Nanobody side chains against a Luteibacter antitoxin-domain protein

Our target is a Luteibacter protein containing an antitoxin Xre/MbcA/ParS-like toxin-binding domain. The site we are looking at is mostly helical, with hydrophobic side chains exposed among acidic ones.

Here is the target sequence, possibly just one domain of the protein: MADRIMRRIADLAYGIDPDHQAVWDWLLLTPIQELGGRTAVEIALAGEGECVVSLLESVAAGKRNL

And here is the starting binder, a 121-residue nanobody: QVQLQESGGGLVQPGGSLRLSCAASGRIDNVLADSWFRQAPGKEREFVATAFPTDEWEFYADSVQGRFTVSRDNAKNTVYLQMNSLKPEDTAVYYCAIFQRKPDFYLELYWGQGTQVTVSS

The two are predicted to dock like this:
């Protein structure tokens, strides 16, 4: 369900950046170039939210930048 | 084409309250999220609040947490932002945004035209 994956995505993003304003601006409006230029919300709605989870886990591990 | 129009802005003293309304010109079915953003002169747009009505989730910018509340009246086709304990730094043009789910998992984004909120002595 998009709901569960969005909660997990938000939790991961908060772990990277505790600024809720920046996190939600990013989730709602920022195209993710690595994932086809769609926003995190769009990807999750399409049932592909695990791609966003994987990206954020890589950022948290220091392997990528957002 | 559906249009959004905000209202309820104005001049208010610090510590005061305002309720912004965002009325849609027609019904928007299958709403995913109701969001508010703001932009002060010389600054970038910033996120204020979002609600996912179906899931009853609400998220707020740290600067407004505990002071602002998003709500929706589906019968009136209207989204609200209740703003309490207003501060001068809340001065901005406020925009509503509605994210609509479309077939094939497409999202359509509607923006309002903005309403000015000024918090000043």
């Amino acid at each position: 369900m998009a709901d569960r994956i969005m909660r997990r995505i938000a939790d991961l993003a908060y772990g990277i950046d505790p600024d809720h304003q920046a996190v939600w601006d990013w989730l709602l409006l920022t195209p993710i170039q690595e994932l086809g230029g769609r926003t995190a919300v769009e990807i999750a709605l399409a049932g592909e939210g695990e791609c966003v989870v994987s990206l954020l886990e890589s950022v948290a591990a220091g392997k990528r930048n957002l | 084409q559906v249009q959004l129009q905000e209202s309820g802005g104005g001049l208010v003293q610090p510590g005061g309250s305002l309720r912004l309304s965002c009325a849609a010109s027609g019904r928007i079915d299958n709403v995913l999220a109701d969001s508010w953003f703001r932009q002060a002169p010389g600054k970038e747009r910033e996120f204020v609040a979002t609600a996912f009505p179906t899931d009853e989730w609400e998220f707020y910018a740290d600067s407004v947490q505990g002071r602002f509340t998003v709500s929706r009246d589906n019968a009136k086709n209207t989204v609200y932002l209740q703003m309490n304990s207003l501060k001068p730094e809340d001065t901005a043009v406020y925009y509503c945004a509605i994210f609509q789910r479309k077939p094939d998992f497409y999202l359509e984004l509607y923006w309002g035209q903005g309403t000015q909120v000024t918090v000043s002595s």

Numbering is sequential along each chain, with no antibody scheme. Every structure and binding outcome here comes from computation rather than experiment.

At the start, the binder's framework covers target Q21, W24, D25, L28 and L29. CDR2 meets target W24 and D3, while CDR3 reaches target E42 and L45. Each mutant is made from the best design so far, which we call the template.

We begin with F52Q, F105L and L109I. Against the template, this mutant is predicted to lose on binding. In the template, binder F52 rests on target W24, binder F105 covers target L45 and A46, and binder L109 grazes target L29. The mutant has no reliable modelled placement, so lost aromatic packing is only a possible cause.

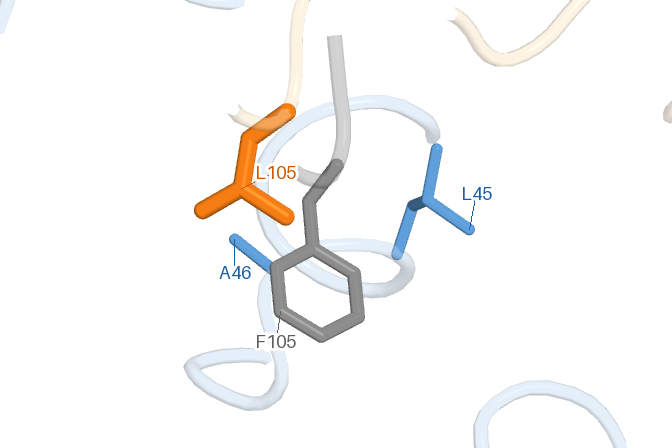
F105L is overlaid on the template's pose near target L45 and A46, with the old side chain gray, the new one orange and target residues blue. Each close-up shows one of several predicted models, with close polar atoms joined by dashes; the description keeps to bonds found in a majority of the models.

The D55S, F105G, Y106T and E108R form is predicted to grip the target less tightly. It removes an acid beside target D3, the ring over target L45 and A46, and a faint touch on L45, while binder E108 has no steady partner. Its own position is uncertain, and the old contacts single out no culprit.

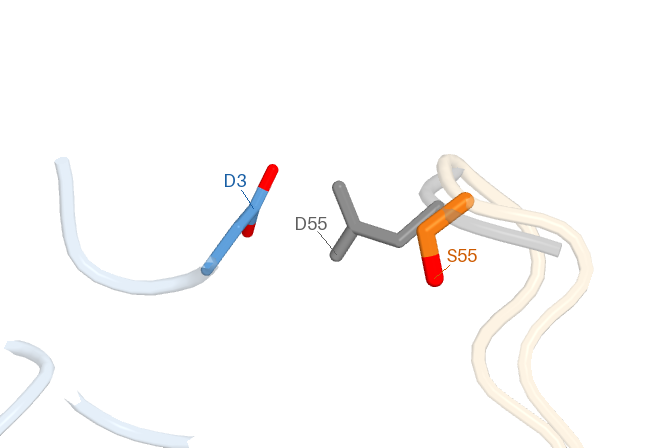
D55S is overlaid on the template's pose beside target D3.

With L32F, T50R and F52Y in place, we expect weaker binding. Binder L32 only brushes target V41, but binder T50 and F52 both lie against target W24. Larger, more polar side chains may crowd that tryptophan, though we have no dependable pose to check.

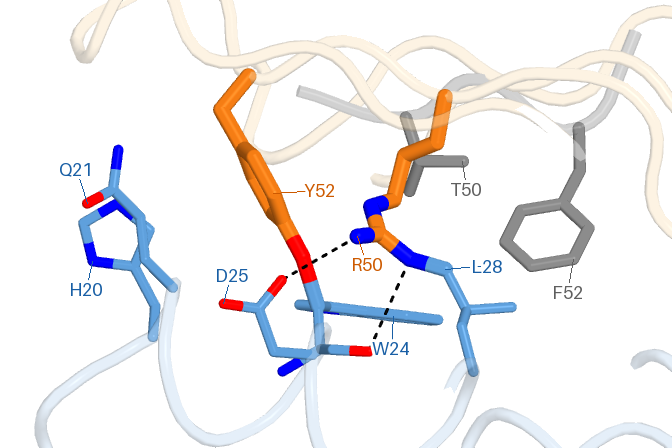
T50R and F52Y appear with target Q21, W24, D25 and L28.

Against the template, L32E, D55S, W57L and E108R together win on predicted binding. Binder residue 32 goes from grazing target V41 to resting on target L45. Binder S55 still touches target D3 without a like charge, which may help, although D55S also appears in an earlier loser. Binder L57 keeps target D3 but releases M6 and R7, and binder R108 finds no steady partner. Elsewhere, binder F59 gains target A10, and the backbone of binder L107 hydrogen bonds to target E42. All four swaps enter the template.

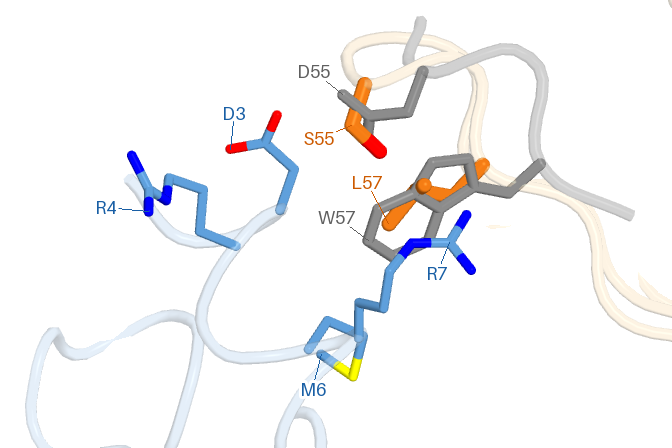
W57L and D55S appear with target D3, R4, M6 and R7.

The T50D and L107F form is predicted to grip far less tightly. Binder T50 normally touches target W24, and binder L107 lies across target V41, E42 and L45. The mutant cannot be placed with confidence. Burying an acid against tryptophan is probably costly, but we cannot separate the two swaps.

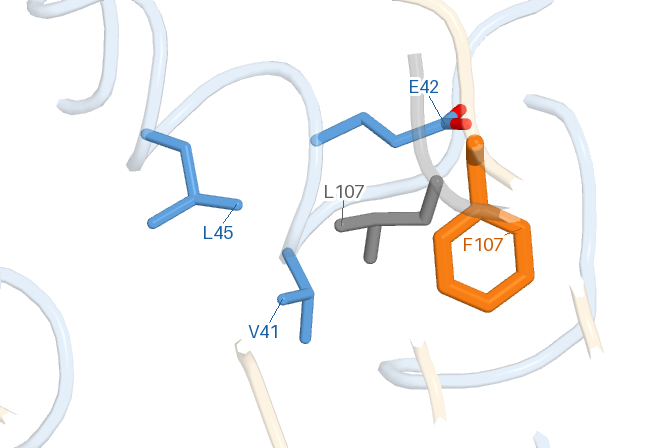
L107F is overlaid on the template's pose near target V41, E42 and L45.

With E32F and F105V in place, the binder is expected to bind about the same. Binder F32 keeps target L45 and adds A2 and D3, while binder V105 lets go of target L45 and A46. Neighbouring contacts also come and go, so gains may offset losses. We keep the template.

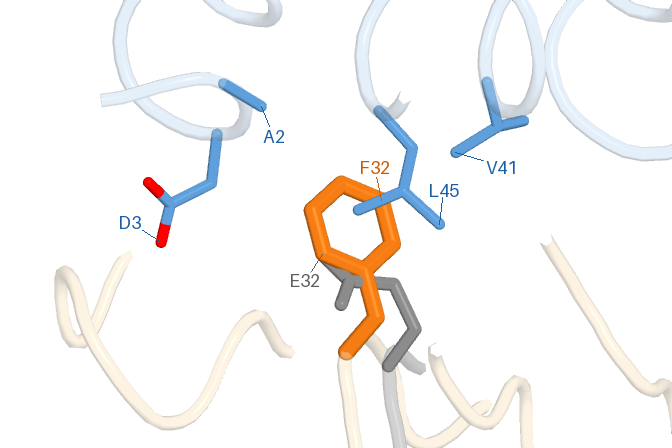
E32F appears with target A2, D3, V41 and L45.

Now take F105G and Y106I, a pair that beats the template on predicted binding. Binder residue 105 gives up target L45 and A46 and merely skims E42. Binder residue 106, previously just brushing target E42, now settles against target R38 and E42, while binder L107 loses target V41. Perhaps glycine's flexibility lets the loop seat the isoleucine. Both swaps carry forward.

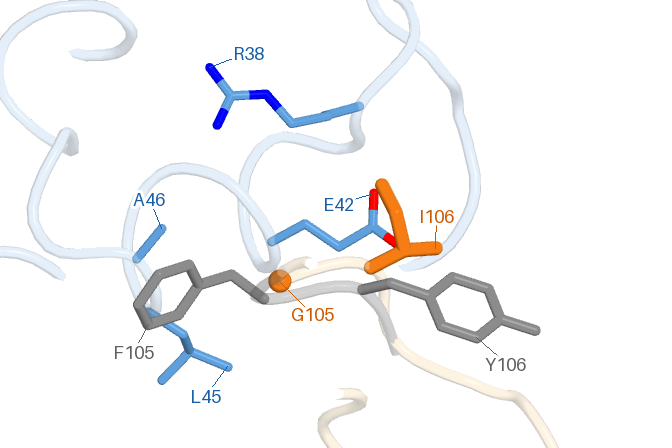
F105G and Y106I appear with target R38, E42, L45 and A46.

The A33L, F99L and L107F form is predicted to grip more tightly. Binder L33 reaches target L28, where alanine has no steady contact. Binder residue 99 leaves target L28 and L29 and only grazes V41, E42 and L45. Binder F107 stays on target E42 and L45 without the backbone hydrogen bond, and binder F52 gains target L45. The hydrophobic bulk may simply be better distributed. This becomes the template, and it casts suspicion on T50D in the earlier pairing with L107F.

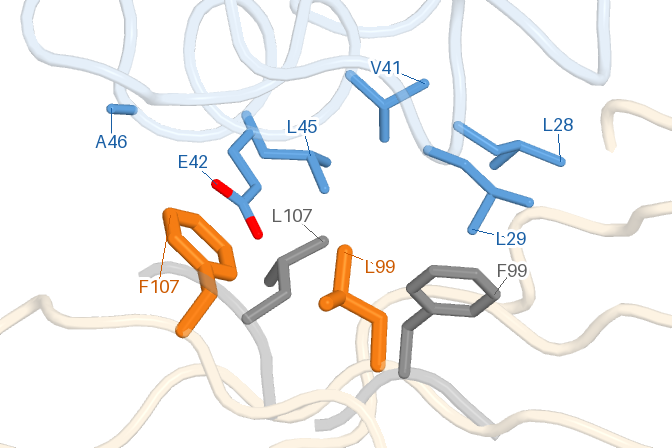
L107F and F99L appear with target L28, L29, V41, E42 and L45.

With T50I, F59L and L109A in place, predicted binding is far worse. Binder I50 keeps target W24 and adds L28, but binder L33 loses that leucine. Binder residue 59 retains target W24 while dropping R7 and A10, and binder residue 109 loses its faint touch on target L29. Even framework F47 leaves target Q21 and D25, suggesting that the whole patch loosens.

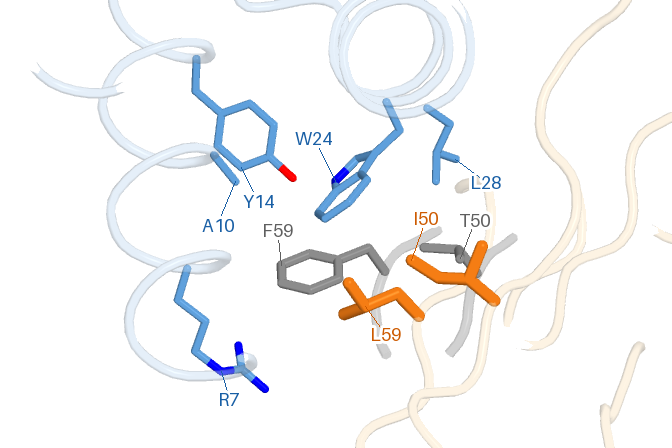
F59L and T50I appear with target R7, A10, Y14, W24 and L28.

Against the template, F52M, F59L, R101I and F107K are predicted to lose heavily. They remove two rings from target W24, an arginine that hydrogen bonds to the backbone of target L45, and a ring on target E42 and L45. No trustworthy pose emerges, plausibly because so many supports change at once.

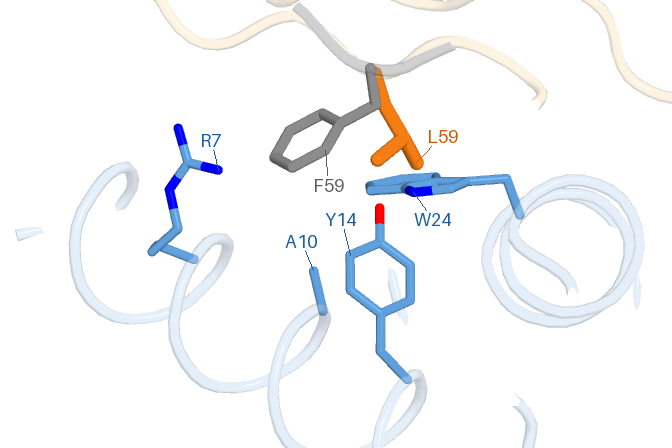
F59L is overlaid on the template's pose near target R7, A10, Y14 and W24.

The L57Q, F59E and R101L form has a far weaker predicted grip. In the template, these positions meet target D3, the R7, A10 and W24 patch, and the L45 backbone, respectively. The new contacts are uncertain, but glutamate seems a poor substitute for a broad nonpolar ring, even with target R7 nearby.

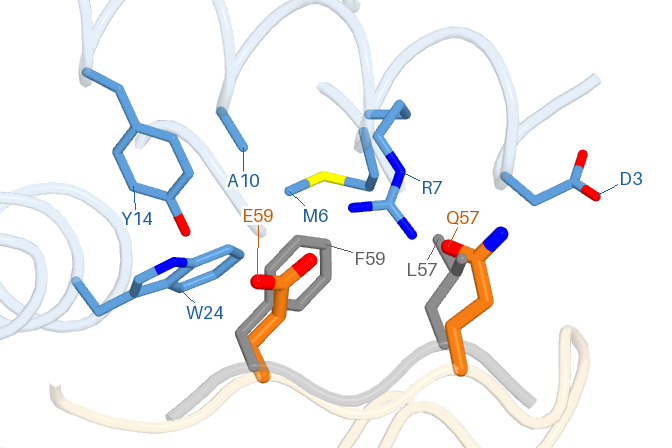
F59E and L57Q are overlaid on the template's pose near target D3, R7, A10 and W24.

With R101L and F107Y in place, the binder is expected to bind worse. Binder Y107 covers target E42 and L45 just as phenylalanine does, whereas binder L101 cannot make arginine's hydrogen bond and has no steady contact. That loss may outweigh new contacts from binder L33 to target V41 and binder S55 to target D3.

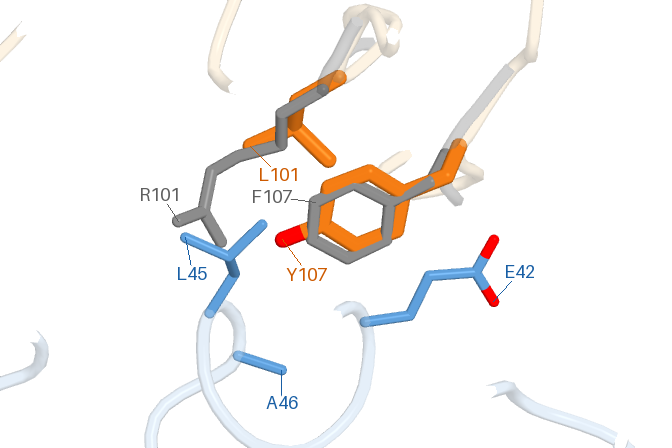
F107Y and R101L appear with target E42, L45 and A46.

Against the template, S55Q, R101Y and F107V lose on predicted binding. Binder residue 55 trades target D3 for hydrogen bonds with target R4, I5 and M6. However, binder Y101 loses the bond to target L45, and the smaller binder V107 holds only target E42. New bonds at one edge apparently fail to repay the losses around target L45.

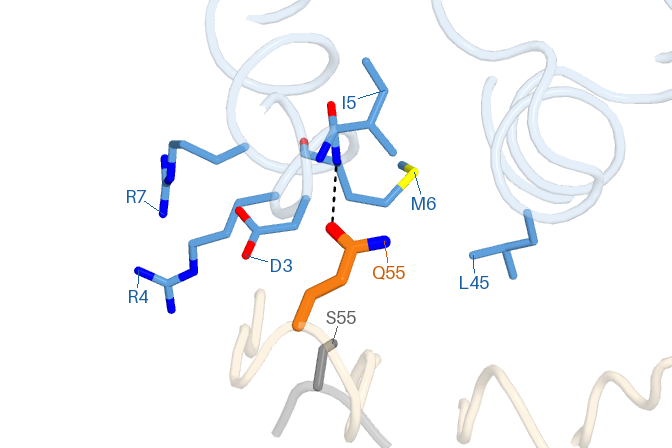
S55Q appears with target D3, R4, I5, M6 and R7.

The L33A, F52L, R101L and I106L form is predicted to hold far less tightly. Binder I106 has no steady contact in this template, but binder L33 touches target L28, binder F52 spans target M6, W24, V41 and L45, and binder R101 bonds to target L45. Smaller side chains could leave gaps, although the mutant's placement is unresolved.

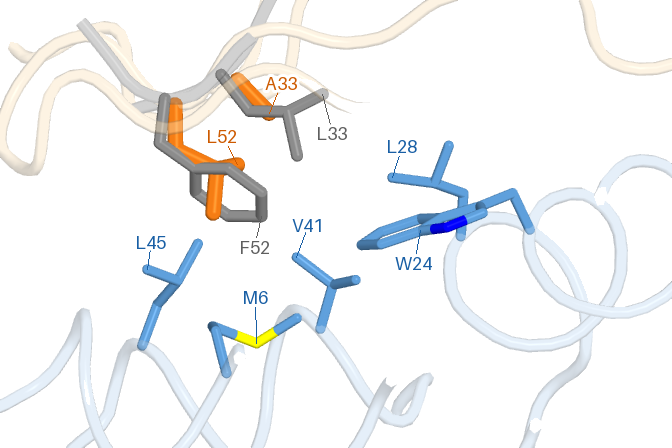
F52L and L33A appear with target M6, W24, L28, V41 and L45.

With L57Y, F59W and F107D in place, we expect much worse binding. Bulkier side chains replace those touching target D3 and W24, and an acid replaces the ring on target E42 and L45. Crowding and charge repulsion are both reasonable guesses, with no reliable structure to decide between them.

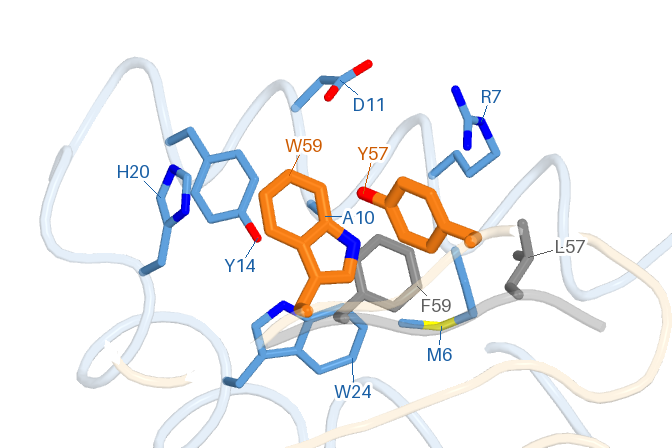
F59W and L57Y appear with target M6, R7, A10, Y14 and W24.

Against the template, T50E, S55Y and L99H lose by a wide margin in predicted binding. Binder S55 normally sits on target D3, and binder L99 grazes target V41, E42 and L45. We have no firm new pose, but binder position 50 again brings charge to a spot facing target W24, a plausible liability.

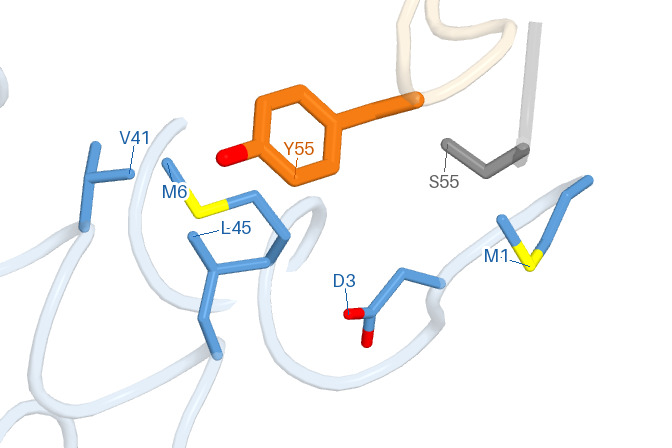
S55Y appears with target M1, D3, M6, V41 and L45.

The E32A and R101L form is predicted to grip less tightly. Binder residue 32 goes from resting on target L45 to hardly reaching it, and binder residue 101 loses its bond to the same residue's backbone. Binder S55 gains a hydrogen bond to target D3, apparently too little to compensate.

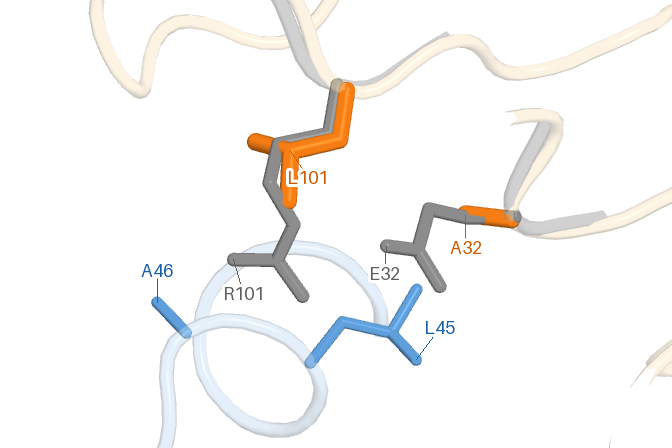
E32A and R101L appear with target L45 and A46.

So the best design carries L32E, A33L, D55S, W57L, F99L, F105G, Y106I, L107F and E108R. Its interface is confidently modelled, and it is predicted to bind far better than the start.

Here is its sequence: QVQLQESGGGLVQPGGSLRLSCAASGRIDNVELDSWFRQAPGKEREFVATAFPTSELEFYADSVQGRFTVSRDNAKNTVYLQMNSLKPEDTAVYYCAILQRKPDGIFRLYWGQGTQVTVSS

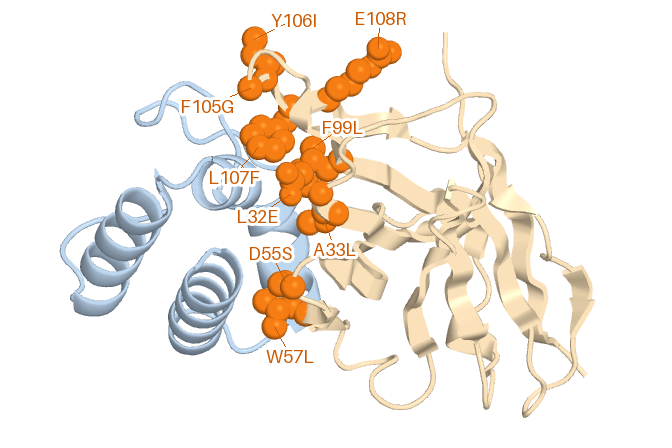
The whole final complex shows the target in pale blue and the binder in pale orange, with side chains that differ from the start as orange spheres.

What does this target want? The predictions favor hydrophobic cover over target W24, L28 and L29. On the binder, that means phenylalanines at 52 and 59, a small uncharged threonine at 50 and leucine at 33, supported by the unchanged framework residues F37, F47 and W111. Around target E42 and L45, they favor binder F107 and E32 for packing, R101 for its hydrogen bond to the target backbone, and glycine followed by isoleucine at 105 and 106. Beside target D3, they favor neutral binder residues, S55 and L57.

The predictions disfavor charge at binder positions 50, 59 and 107, and every mutant that replaces binder T50, F52, F59 or R101 fares worse. Because the swaps always come in groups, each of these preferences remains an inference.